This site poses a mixed chemical problem. The target, an alphaproteobacterial TetR-family transcriptional regulator, presents helices on which nonpolar side chains lie among acids and arginines, next to an N-terminal segment modelled as a strand. A binder has to cover the greasy parts without stranding the charges, while also satisfying exposed backbone.

Target sequence: MTDAVLDATAKAESETAPRKRNAERTRKAILAAALREFAQAGFAGARIEKIVKAAKCNIRMLYHYFGDKKGLYMAVLESAYMDLRAREAELKIDFDKPLEGFLELQRFTFDYFEKNPKFEGLLRNENLQHGKFASQSRVVTETAFPLRRTIERLIKSGQDQGVFGPDLDPVQIYVTIAAMSRFHLANGYSLSATLDTDMSAPEWRKARLDHALALLEGYLTRGAR

The starting design, a four-stranded minibinder of 63 residues: MSYKIRIIVDVYKENGNIWLTIIIIIEDENGDKEVKFLFFKMDDNGDFKLYSEYTYTIPKKDE

In silico complex, binder last:
């Protein structure tokens, strides 16, 4: 993997016509309203009428952009994954410092889900449908390839340096990173009641992240040397 | 208006295929970023052909 940075200064003028800007604003408004509705009600429960009302558009505009309810749902799902994957690709991971690289990935993922609760809701509802629509999306699958490569390279670098132990599975590690980022969001109310602990409190959230980082480091370095 | 451009290039094997991935990140003066994912797959002749292209615009995040 080669990472090259170019700092090019270029003057650019926007040539976006006002009609195109208005259409893009309308499309984005529909996507935002749809994300909220699908995250709360799931595919089956979501009401197109509520979406168009919230987006302040008419139903013909929605169908023009997205085709049907499935097309809208797919666009919402793919846009949400693209937001995650695009921001994840921005991470400037130093593969010569593989432990720090993994800790940075954990912090990013934790912060991302904390700041994007509608995405957590969307994923929860998608899993209630057994990944019916996610499994049909090339965006969902292909944009995860760079993430998997990043994890594989961090593992190899850490093992080559003797910092990491043996038998590290990239899939298991990412699932663990995701679980430590999401579990308290998906189950926080019931767990807070069970354990008499406010898992929505900022100080608890910080301690949760510190705990996740310690577990990840401990696991990655187990059996090293 | 000035731009910062970052290009990430990788070649790897996934699901029995050889992939070339190019990720282009363009950041403007306002901190808004456009990220483009280009996925090329090696065909039977050993040539990389564009298979998928995705573009996403990230607005600057306010705290």
């Amino acid at each position: 993997m080669t990472d090259a940075v170019l700092d090019a200064t270029a003057k650019a003028e926007s040539e976006t016509a006002p009609r195109k800007r208005n259409a893009e604003r309308t499309r984005k408004a529909i996507l935002a309203a749809a994300l909220r509705e699908f995250a709360q009600a799931g595919f089956a429960g979501a009401r197109i009428e509520k979406i168009v009302k919230a987006a302040k558009c008419n139903i013909r505009m929605l169908y023009h952009y997205f085709g049907d309810k499935k097309g809208l749902y797919m666009a919402v799902l793919e846009s949400a994954y693209m937001d995650l994957r695009a921001r994840e690709a921005e991470l400037k991971i130093d593969f010569d410092k593989p432990l720090e690289g993994f800790l940075e990935l954990q912090r990013f993922t934790f912060d991302y889900f904390e700041k994007n609760p509608k995405f957590e809701g969307l994923l929860r509802n998608e899993n209630l449908q057994h990944g019916k629509f996610a499994s049909q999306s090339r965006v969902v699958t292909e944009t995860a390839f760079p993430l998997r490569r990043t994890i594989e390279r961090l593992i190899k670098s850490g093992q080559d340096q003797g910092v990491f132990g043996p038998d590290l599975d990239p899939v298991q590690i990412y699932v663990t990173i995701a679980a430590m980022s999401r579990f308290h969001l998906a189950n926080g109310y019931s767990l807070s009641a069970t354990l008499d602990t406010d898992m929505s409190a900022p100080e608890w959230r910080k301690a949760r992240l510190d705990h996740a980082l310690a577990l990840l480091e401990g696991y990655l370095t187990r059996g090293a040397r | 208006m000035s731009y910062k451009i970052r290009i990430i290039v990788d070649v790897y094997k996934e699901n029995g295929n050889i992939w070339l991935t190019i990720i282009i990140i363009i950041e403007d003066e306002n901190g808004d970023k456009e990220v483009k994912f280009l996925f090329f797959k090696m065909d039977d002749n050993g040539d990389f052909k564009l298979y998928s292209e995705y573009t996403y615009t990230i607005p600057k995040k306010d705290e």

Every structure and binding effect here is computed, and none has been measured. Each step modifies the baseline, meaning the best design so far. The residues being replaced are always the binder's, and the partners they touch are the target's.

The first step puts glutamine in place of Asp10, valine in place of Ile25 and asparagine in place of Tyr54. Asp10 touches Met1 and pairs with Arg149, Ile25 rests on Glu90, and Tyr54 covers Met82, Val139, Glu142 and Thr143, hydrogen-bonding to Glu142. The predicted outcome against the baseline is a loss. Gln10 finds hydrogen bonds to Pro146 and Thr150, but Val25 scarcely reaches the target and Asn54 retains only Met82 and Val139. The lost packing probably outweighs the new bonds.

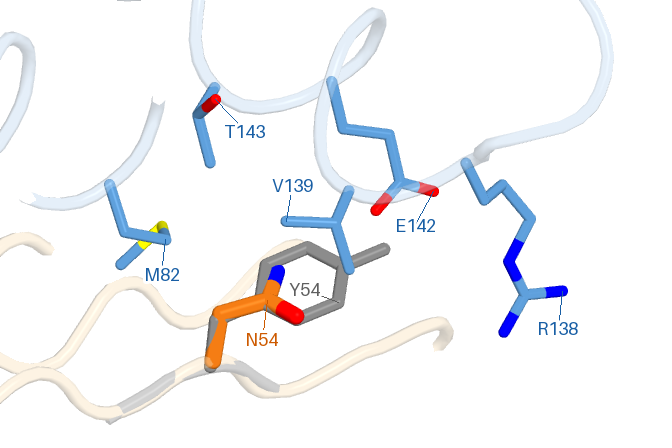
Asparagine in place of Tyr54 near target Met82, Val139, Glu142 and Thr143, with the old side chain gray, the new one orange and target residues blue. Each close-up shows one of several predicted models, with close polar atoms joined by dashes; the text counts only contacts that most of the models share.

Next come aspartate in place of Met1, methionine in place of Ile5 and valine in place of Ile8. Ile5 pairs its backbone with Leu6, while the other two only graze the target's N-terminal strand, with Ile8 also near Ala89. The computed verdict is inconsequential. The pose shifts and none of the new residues holds a steady contact, suggesting that the old side chains contribute little.

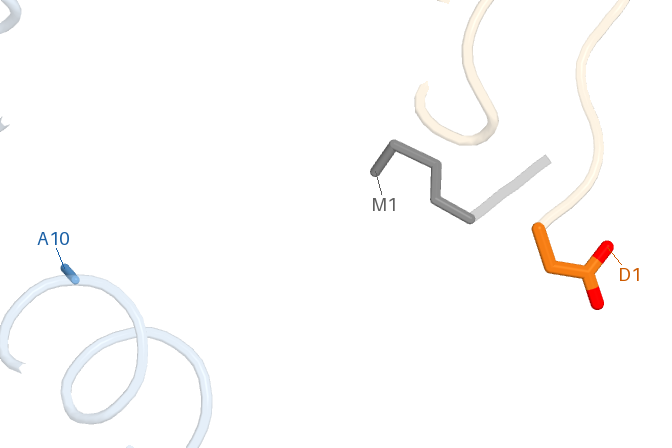
Aspartate in place of Met1, with target Ala10.

Threonine in place of Met1 and tryptophan in place of Ile5 revisit the glancing contact near Ala10 and the backbone bond to Leu6. Compared with the baseline, predicted affinity is unchanged. Neither replacement settles against the target, so even a large ring seems to find nothing to grip here.

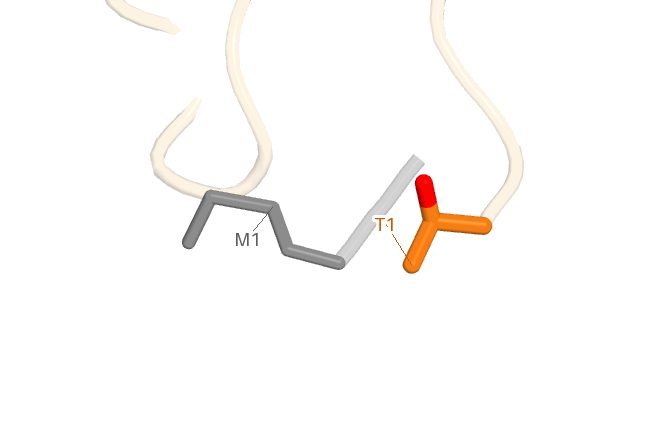
Threonine in place of Met1, with the old binder laid onto the new pose and no target residue close enough to draw.

Alanine in place of Ile5, the Leu6 partner, now accompanies asparagine in place of Glu14, which touches Phe145 and pairs with Arg148 but sits near the like-charged Glu152. This binder is predicted to match the baseline. Ala5 has no steady contact and Asn14 keeps only Phe145. Losing a salt bridge may be offset by shedding a repulsion.

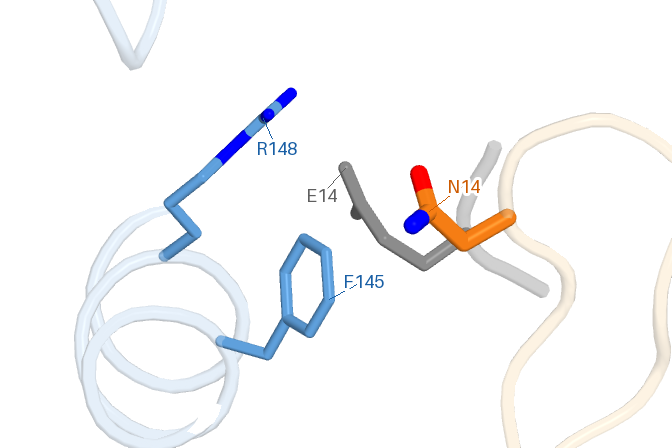
Asparagine in place of Glu14, with target Phe145 and Arg148.

Take lysine in place of Arg6 with arginine in place of Tyr56. Arg6 pairs with Asp3, packs against Val5 and Lys92, and bonds to the backbone of Glu90 and Leu91. Tyr56 lies over Met82, Asp83 and Ala86, hydrogen-bonding to Asp83. The pair is modelled as unfavorable for binding. Arg56 keeps that packing, forms a salt bridge with Asp83 and bonds to Ser79, whereas Lys6 makes only faint contacts. Position 6 is the likelier culprit, since lysine keeps the charge but lacks arginine's broad array of hydrogen-bond donors.

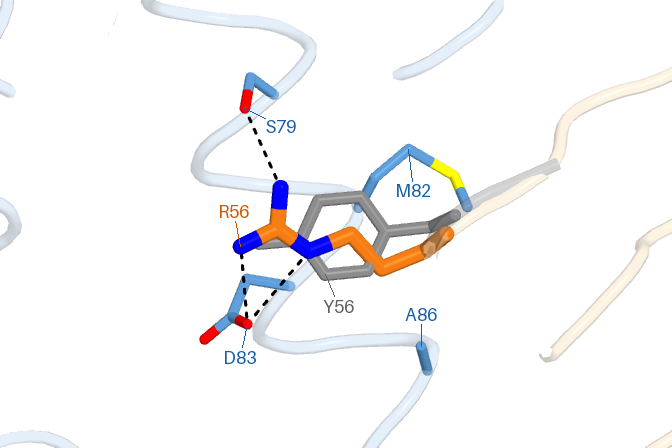
Arginine in place of Tyr56, with target Ser79, Met82, Asp83 and Ala86.

Another step has asparagine in place of Ser2, arginine in place of Glu14 and asparagine in place of Tyr51. Ser2 touches Thr9, Glu14 pairs with Arg148, and Tyr51 packs on Arg138 and Glu142, with a backbone bond to Arg138. With these changes, the complex is expected to form as readily as before. The pose shifts, Asn2 comes away, Arg14 keeps Phe145 and Asn51 barely reaches its neighbors. The lost contacts appear dispensable in this pose.

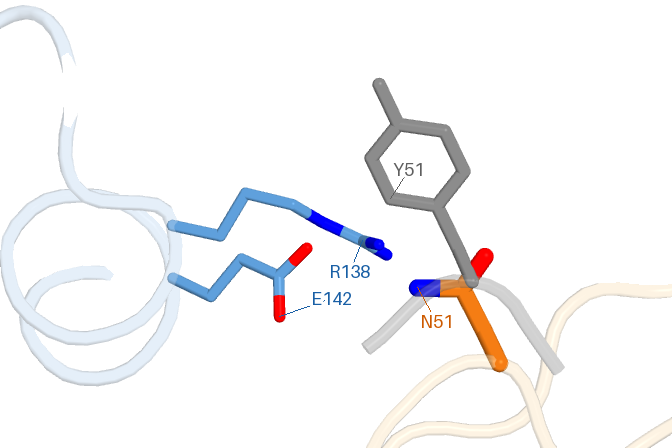
Asparagine in place of Tyr51, with target Arg138 and Glu142.

Threonine in place of Ile8 comes with glutamine in place of Asn15. Ile8 brushes Thr2, Asp3 and Ala89, and the loop residue Asn15 has no steady partner. The predicted outcome is a wash. Thr8 grazes Ala4 and Gln15 reaches Phe145, a contact perhaps too peripheral to matter.

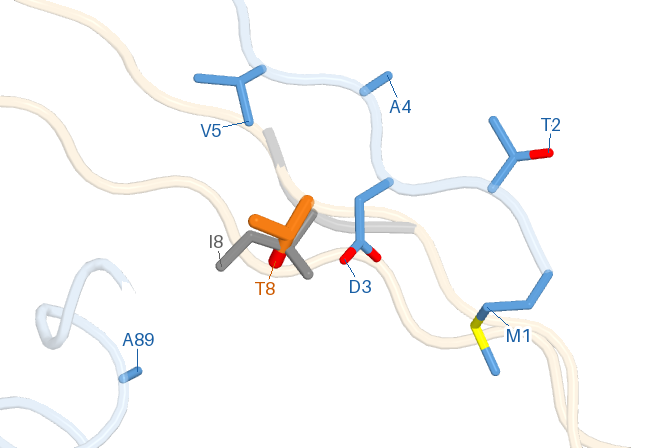
Threonine in place of Ile8, with target Met1 through Val5 and Ala89.

Then come valine in place of Asp10, the salt-bridge partner of Arg149, and aspartate in place of Glu63, which has no steady contact. The computed verdict is detrimental. Asp63 stays free, and the binder's first strand shifts its pairing along the target's. Val10 still touches Arg149 but offers it no polar group, a plausible source of the loss.

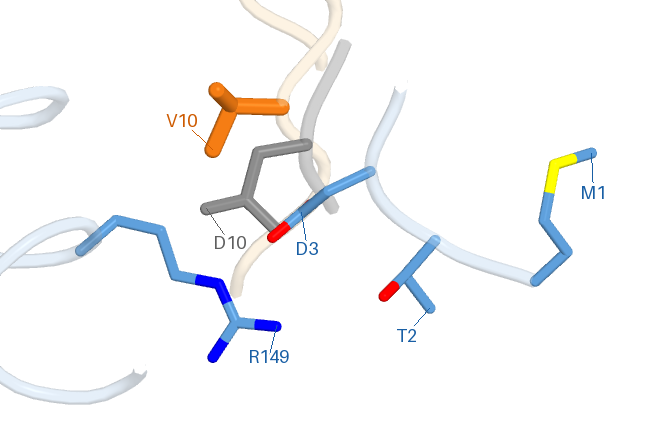
Valine in place of Asp10, with target Met1, Thr2, Asp3 and Arg149.

Methionine in place of Ile5 returns alongside isoleucine in place of Glu14, again testing the partners of Leu6 and Arg148. Relative to the baseline, the model shows no change in affinity. Met5 holds no steady contact, while Ile14 packs on Phe145 and Arg148. Position 14 apparently tolerates acidic, basic, neutral polar and nonpolar side chains alike.

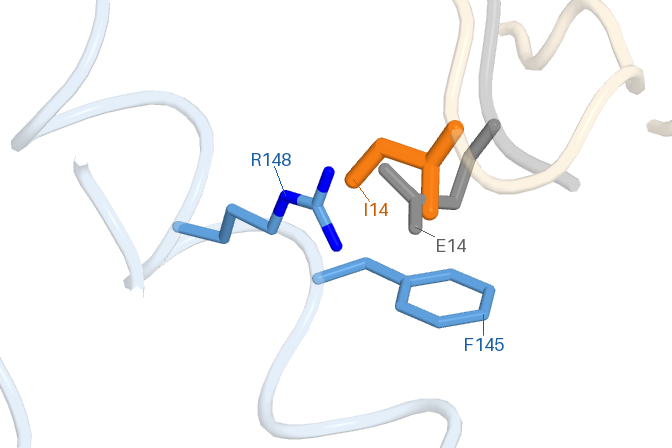
Isoleucine in place of Glu14, with target Phe145 and Arg148.

Now consider isoleucine in place of Val9, whose backbone pairs with Thr2, and glutamine in place of the unengaged Glu63. This binder is predicted to outbind the baseline, and both changes carry forward. Ile9 keeps the same bond, Gln63 brushes Arg87, and the binder's Asp62 gains a backbone hydrogen bond to Arg87. A better-seated tail may help, though these small differences do not show which change is responsible.

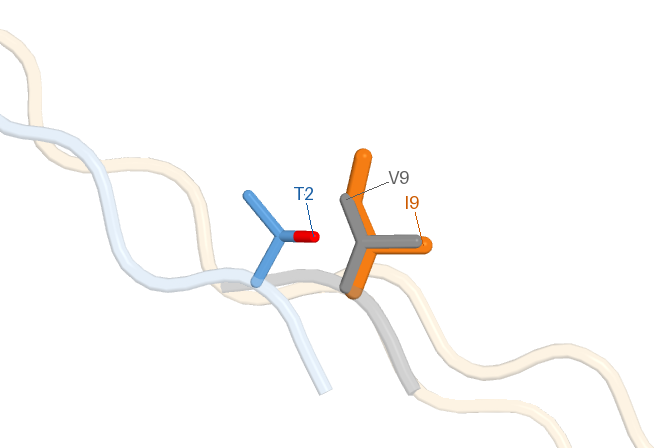
Isoleucine in place of Val9, with target Thr2.

On that baseline go lysine in place of Arg6, serine in place of Phe37 and alanine in place of Gln63. Arg6 links Asp3 to the backbone of Ala89 through Leu91, Phe37 covers Met82, Arg85 and Ala86, and Gln63 grazes Arg87. The set is predicted to be strongly unfavorable. Lys6 keeps some backbone bonds but loses the salt bridge, Ser37 and Ala63 have no steady contacts, and the tail's bond to Arg87 disappears. Removing a central aromatic ring probably compounds the damage at position 6.

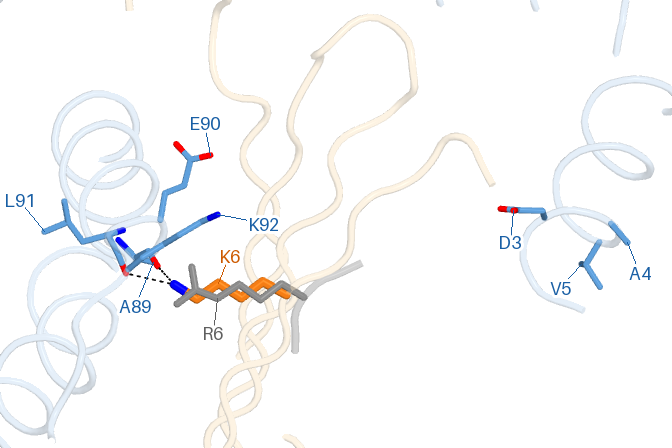
Lysine in place of Arg6, with target Asp3 through Val5 and Ala89 through Lys92.

The next changes are glutamine in place of Arg6, alanine in place of Ser52 and arginine in place of Tyr54. Arg6 has the network just described, Ser52 hydrogen-bonds to Arg138 and Glu142, and Tyr54 covers the patch around Val139. The complex is expected to form far less readily. Arg54 retains much of the packing and pairs with Glu142, but Gln6 and Ala52 hardly touch the target. A new salt bridge seemingly cannot replace those polar anchors.

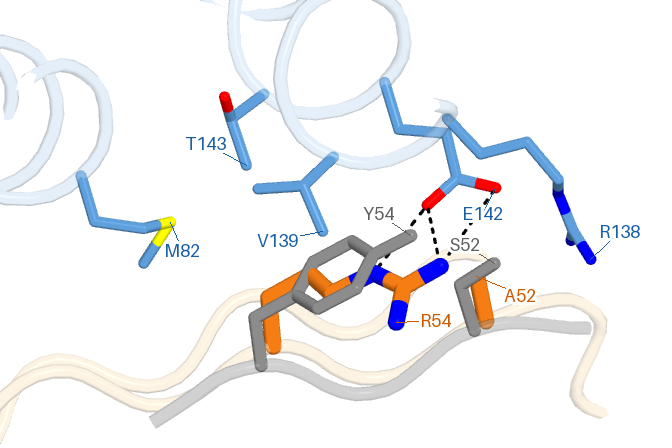
Arginine in place of Tyr54 and alanine in place of Ser52, with target Met82, Arg138, Val139, Glu142 and Thr143.

Glutamine in place of Asp10 reappears, with threonine in place of Val11 and tyrosine in place of Val35. Asp10 pairs with Arg149, Val11 barely meets it, and Val35 rests on Ala86. The predicted outcome is a gain, and all three changes join the baseline. Gln10 packs on Asp3, Pro146 and Arg149 and hydrogen-bonds to Thr150. Thr11 touches Met1 and makes backbone bonds to Asp3 and Arg149, while Tyr35 extends to hydrogen-bond with Glu90. The strand pairing also slides, leaving binder Arg6 paired with target Asp7.

The added packing and polar bonds plausibly act together. Credit cannot go simply to Gln10 or to the slide, since Gln10 and a similar slide each appeared in an earlier losing step.

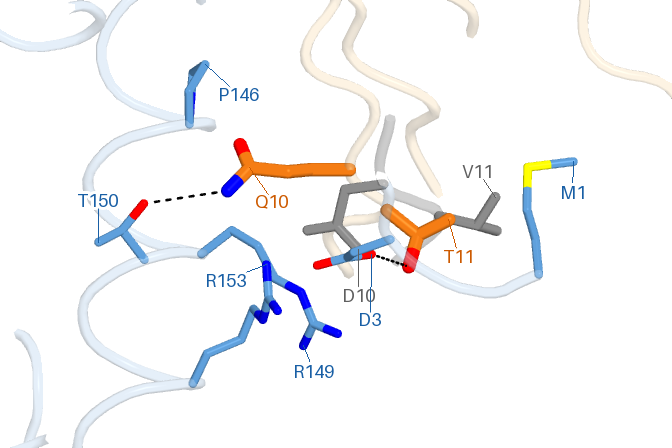
Glutamine in place of Asp10 and threonine in place of Val11, with target Met1, Asp3, Pro146, Arg149 and Thr150.

Lysine in place of Arg6 now accompanies leucine in place of Ile9 and tyrosine in place of Thr11. Arg6 holds Asp7, Val5 and Lys92, Ile9 pairs with Ala4, and Thr11 bonds to Asp3 and Arg149. The computed verdict is detrimental. Lys6 and Leu9 make only glancing contacts, and Tyr11 has no steady partner. Besides the lost salt bridge, giving up beta-branched residues, which favor strands, may loosen this edge.

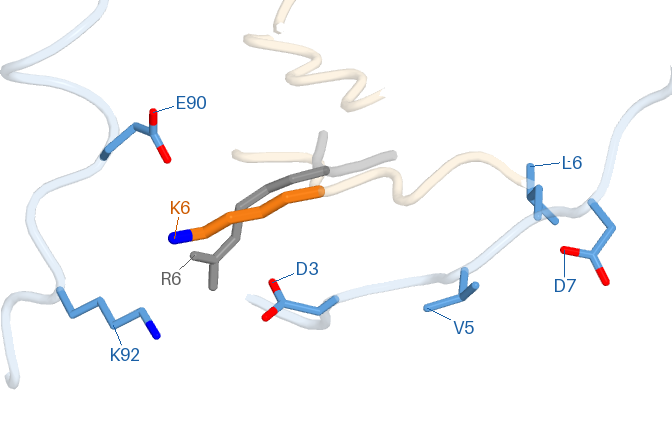
Lysine in place of Arg6, with target Asp3, Val5, Asp7, Glu90 and Lys92.

Then there is glutamate in place of Tyr12, with tryptophan in place of Tyr51. Tyr12 spreads over Phe145, Arg148, Arg149 and Glu152, hydrogen-bonding to Arg148, while Tyr51 sits on Arg138 and Glu142. Compared with the baseline, predicted affinity falls. Trp51 stays engaged with both partners, but Glu12 keeps only Phe145 and forms no salt bridge. These arginines seem better served by a ring along their side chains than by an acid at this position.

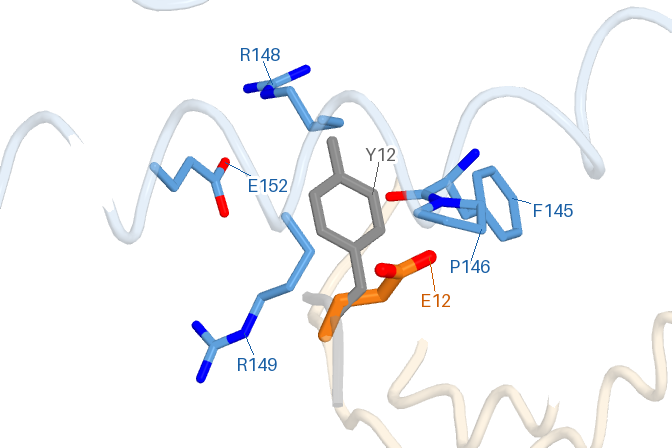
Glutamate in place of Tyr12, with target Phe145, Arg148, Arg149 and Glu152.

Glutamine in place of Arg6 and alanine in place of Ser52 return without a change at position 54, removing the partner of Asp7 and the hydroxyl that bonds to Arg138 and Glu142. This binder is predicted to underperform the baseline by a wide margin. Gln6 disengages and Ala52 only brushes its neighbors. The pair is thus enough for a large loss, though their separate shares remain unknown.

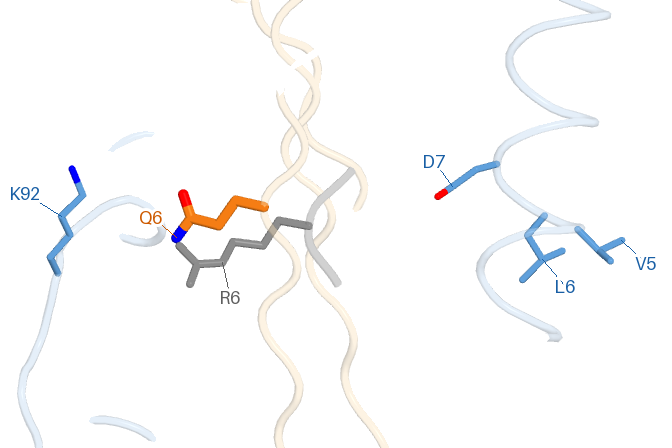
Glutamine in place of Arg6, with target Val5, Leu6, Asp7 and Lys92.

Next are methionine in place of Ile9, proline in place of Leu20 and valine in place of Ile25, whose partners are Ala4, Met1 and Glu90 respectively. The combination is modelled as strongly unfavorable. Met9 keeps the backbone bond, Pro20 loses contact and Val25 barely reaches Glu90. Proline lacks a backbone NH and fits poorly within a sheet, so it may disturb the binder's own second strand.

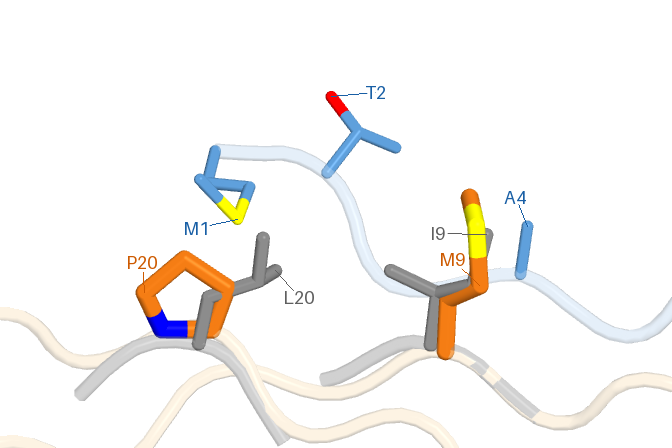
Methionine in place of Ile9 and proline in place of Leu20, with target Met1, Thr2 and Ala4.

Consider also aspartate in place of Ile5, alanine in place of Ile7 and phenylalanine in place of Tyr56. The isoleucines pair their backbones with Ala8 and Leu6, and Tyr56 hydrogen-bonds to Asp83. The complex is expected to form far less readily. Phe56 still packs but cannot make that bond. Asp5 and Ala7 disengage, and binder Met1 and Tyr3 lose their strand pairing too. Position 5 tolerated several uncharged replacements earlier, so the likely trouble is weakening the strand at both positions, perhaps worsened by the missing hydroxyl.

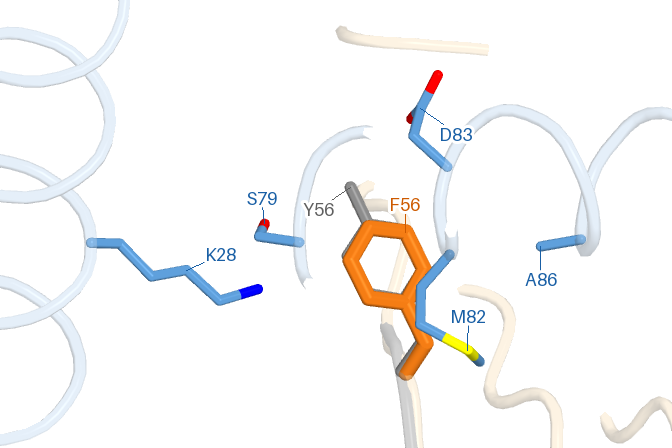
Phenylalanine in place of Tyr56, with target Lys28, Ser79, Met82, Asp83 and Ala86.

The best design overall carries Ile9, Gln10, Thr11, Tyr35 and Gln63. It is predicted to bind far better than the start, with a confidently modelled interface.

Final sequence: MSYKIRIIIQTYKENGNIWLTIIIIIEDENGDKEYKFLFFKMDDNGDFKLYSEYTYTIPKKDQ

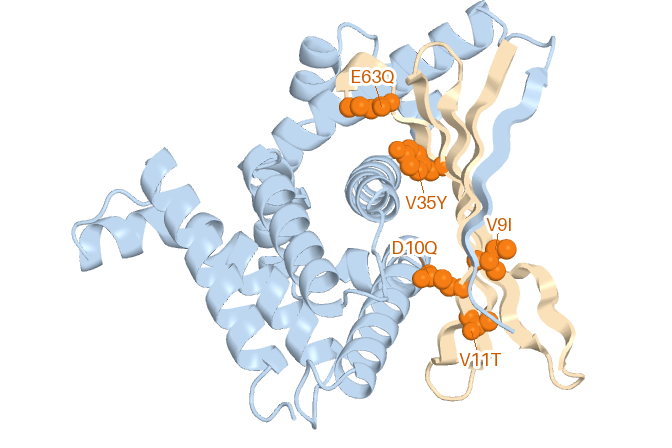
The whole final complex, with the target pale blue, the binder pale orange and side chains that differ from the start shown as orange spheres.

The predictions favor a binder that pairs an edge strand with the target's N-terminus and lays an aromatic sheet face across its helices. On the edge, they favor strand-forming residues at binder positions 7, 9 and 11, arginine at 6, and a polar side chain at 10 near target Arg149 and Thr150. On the face, binder Tyr12, Phe37, Phe39 and Tyr54 cover the surface spanning target Met82, Ala86 and Phe145, while the hydroxyls of binder Tyr35, Ser52, Tyr54 and Tyr56 serve the target's charged side chains.

Binder positions 1, 8 and 14 look permissive, at least in the starting design. The predictions argue against replacing Arg6, even with lysine, shrinking the side chains at 25, 37 or 54, stripping the hydroxyl from 52, or putting proline in the sheet. Because the changes always came in groups, each of these single-position preferences remains an inference.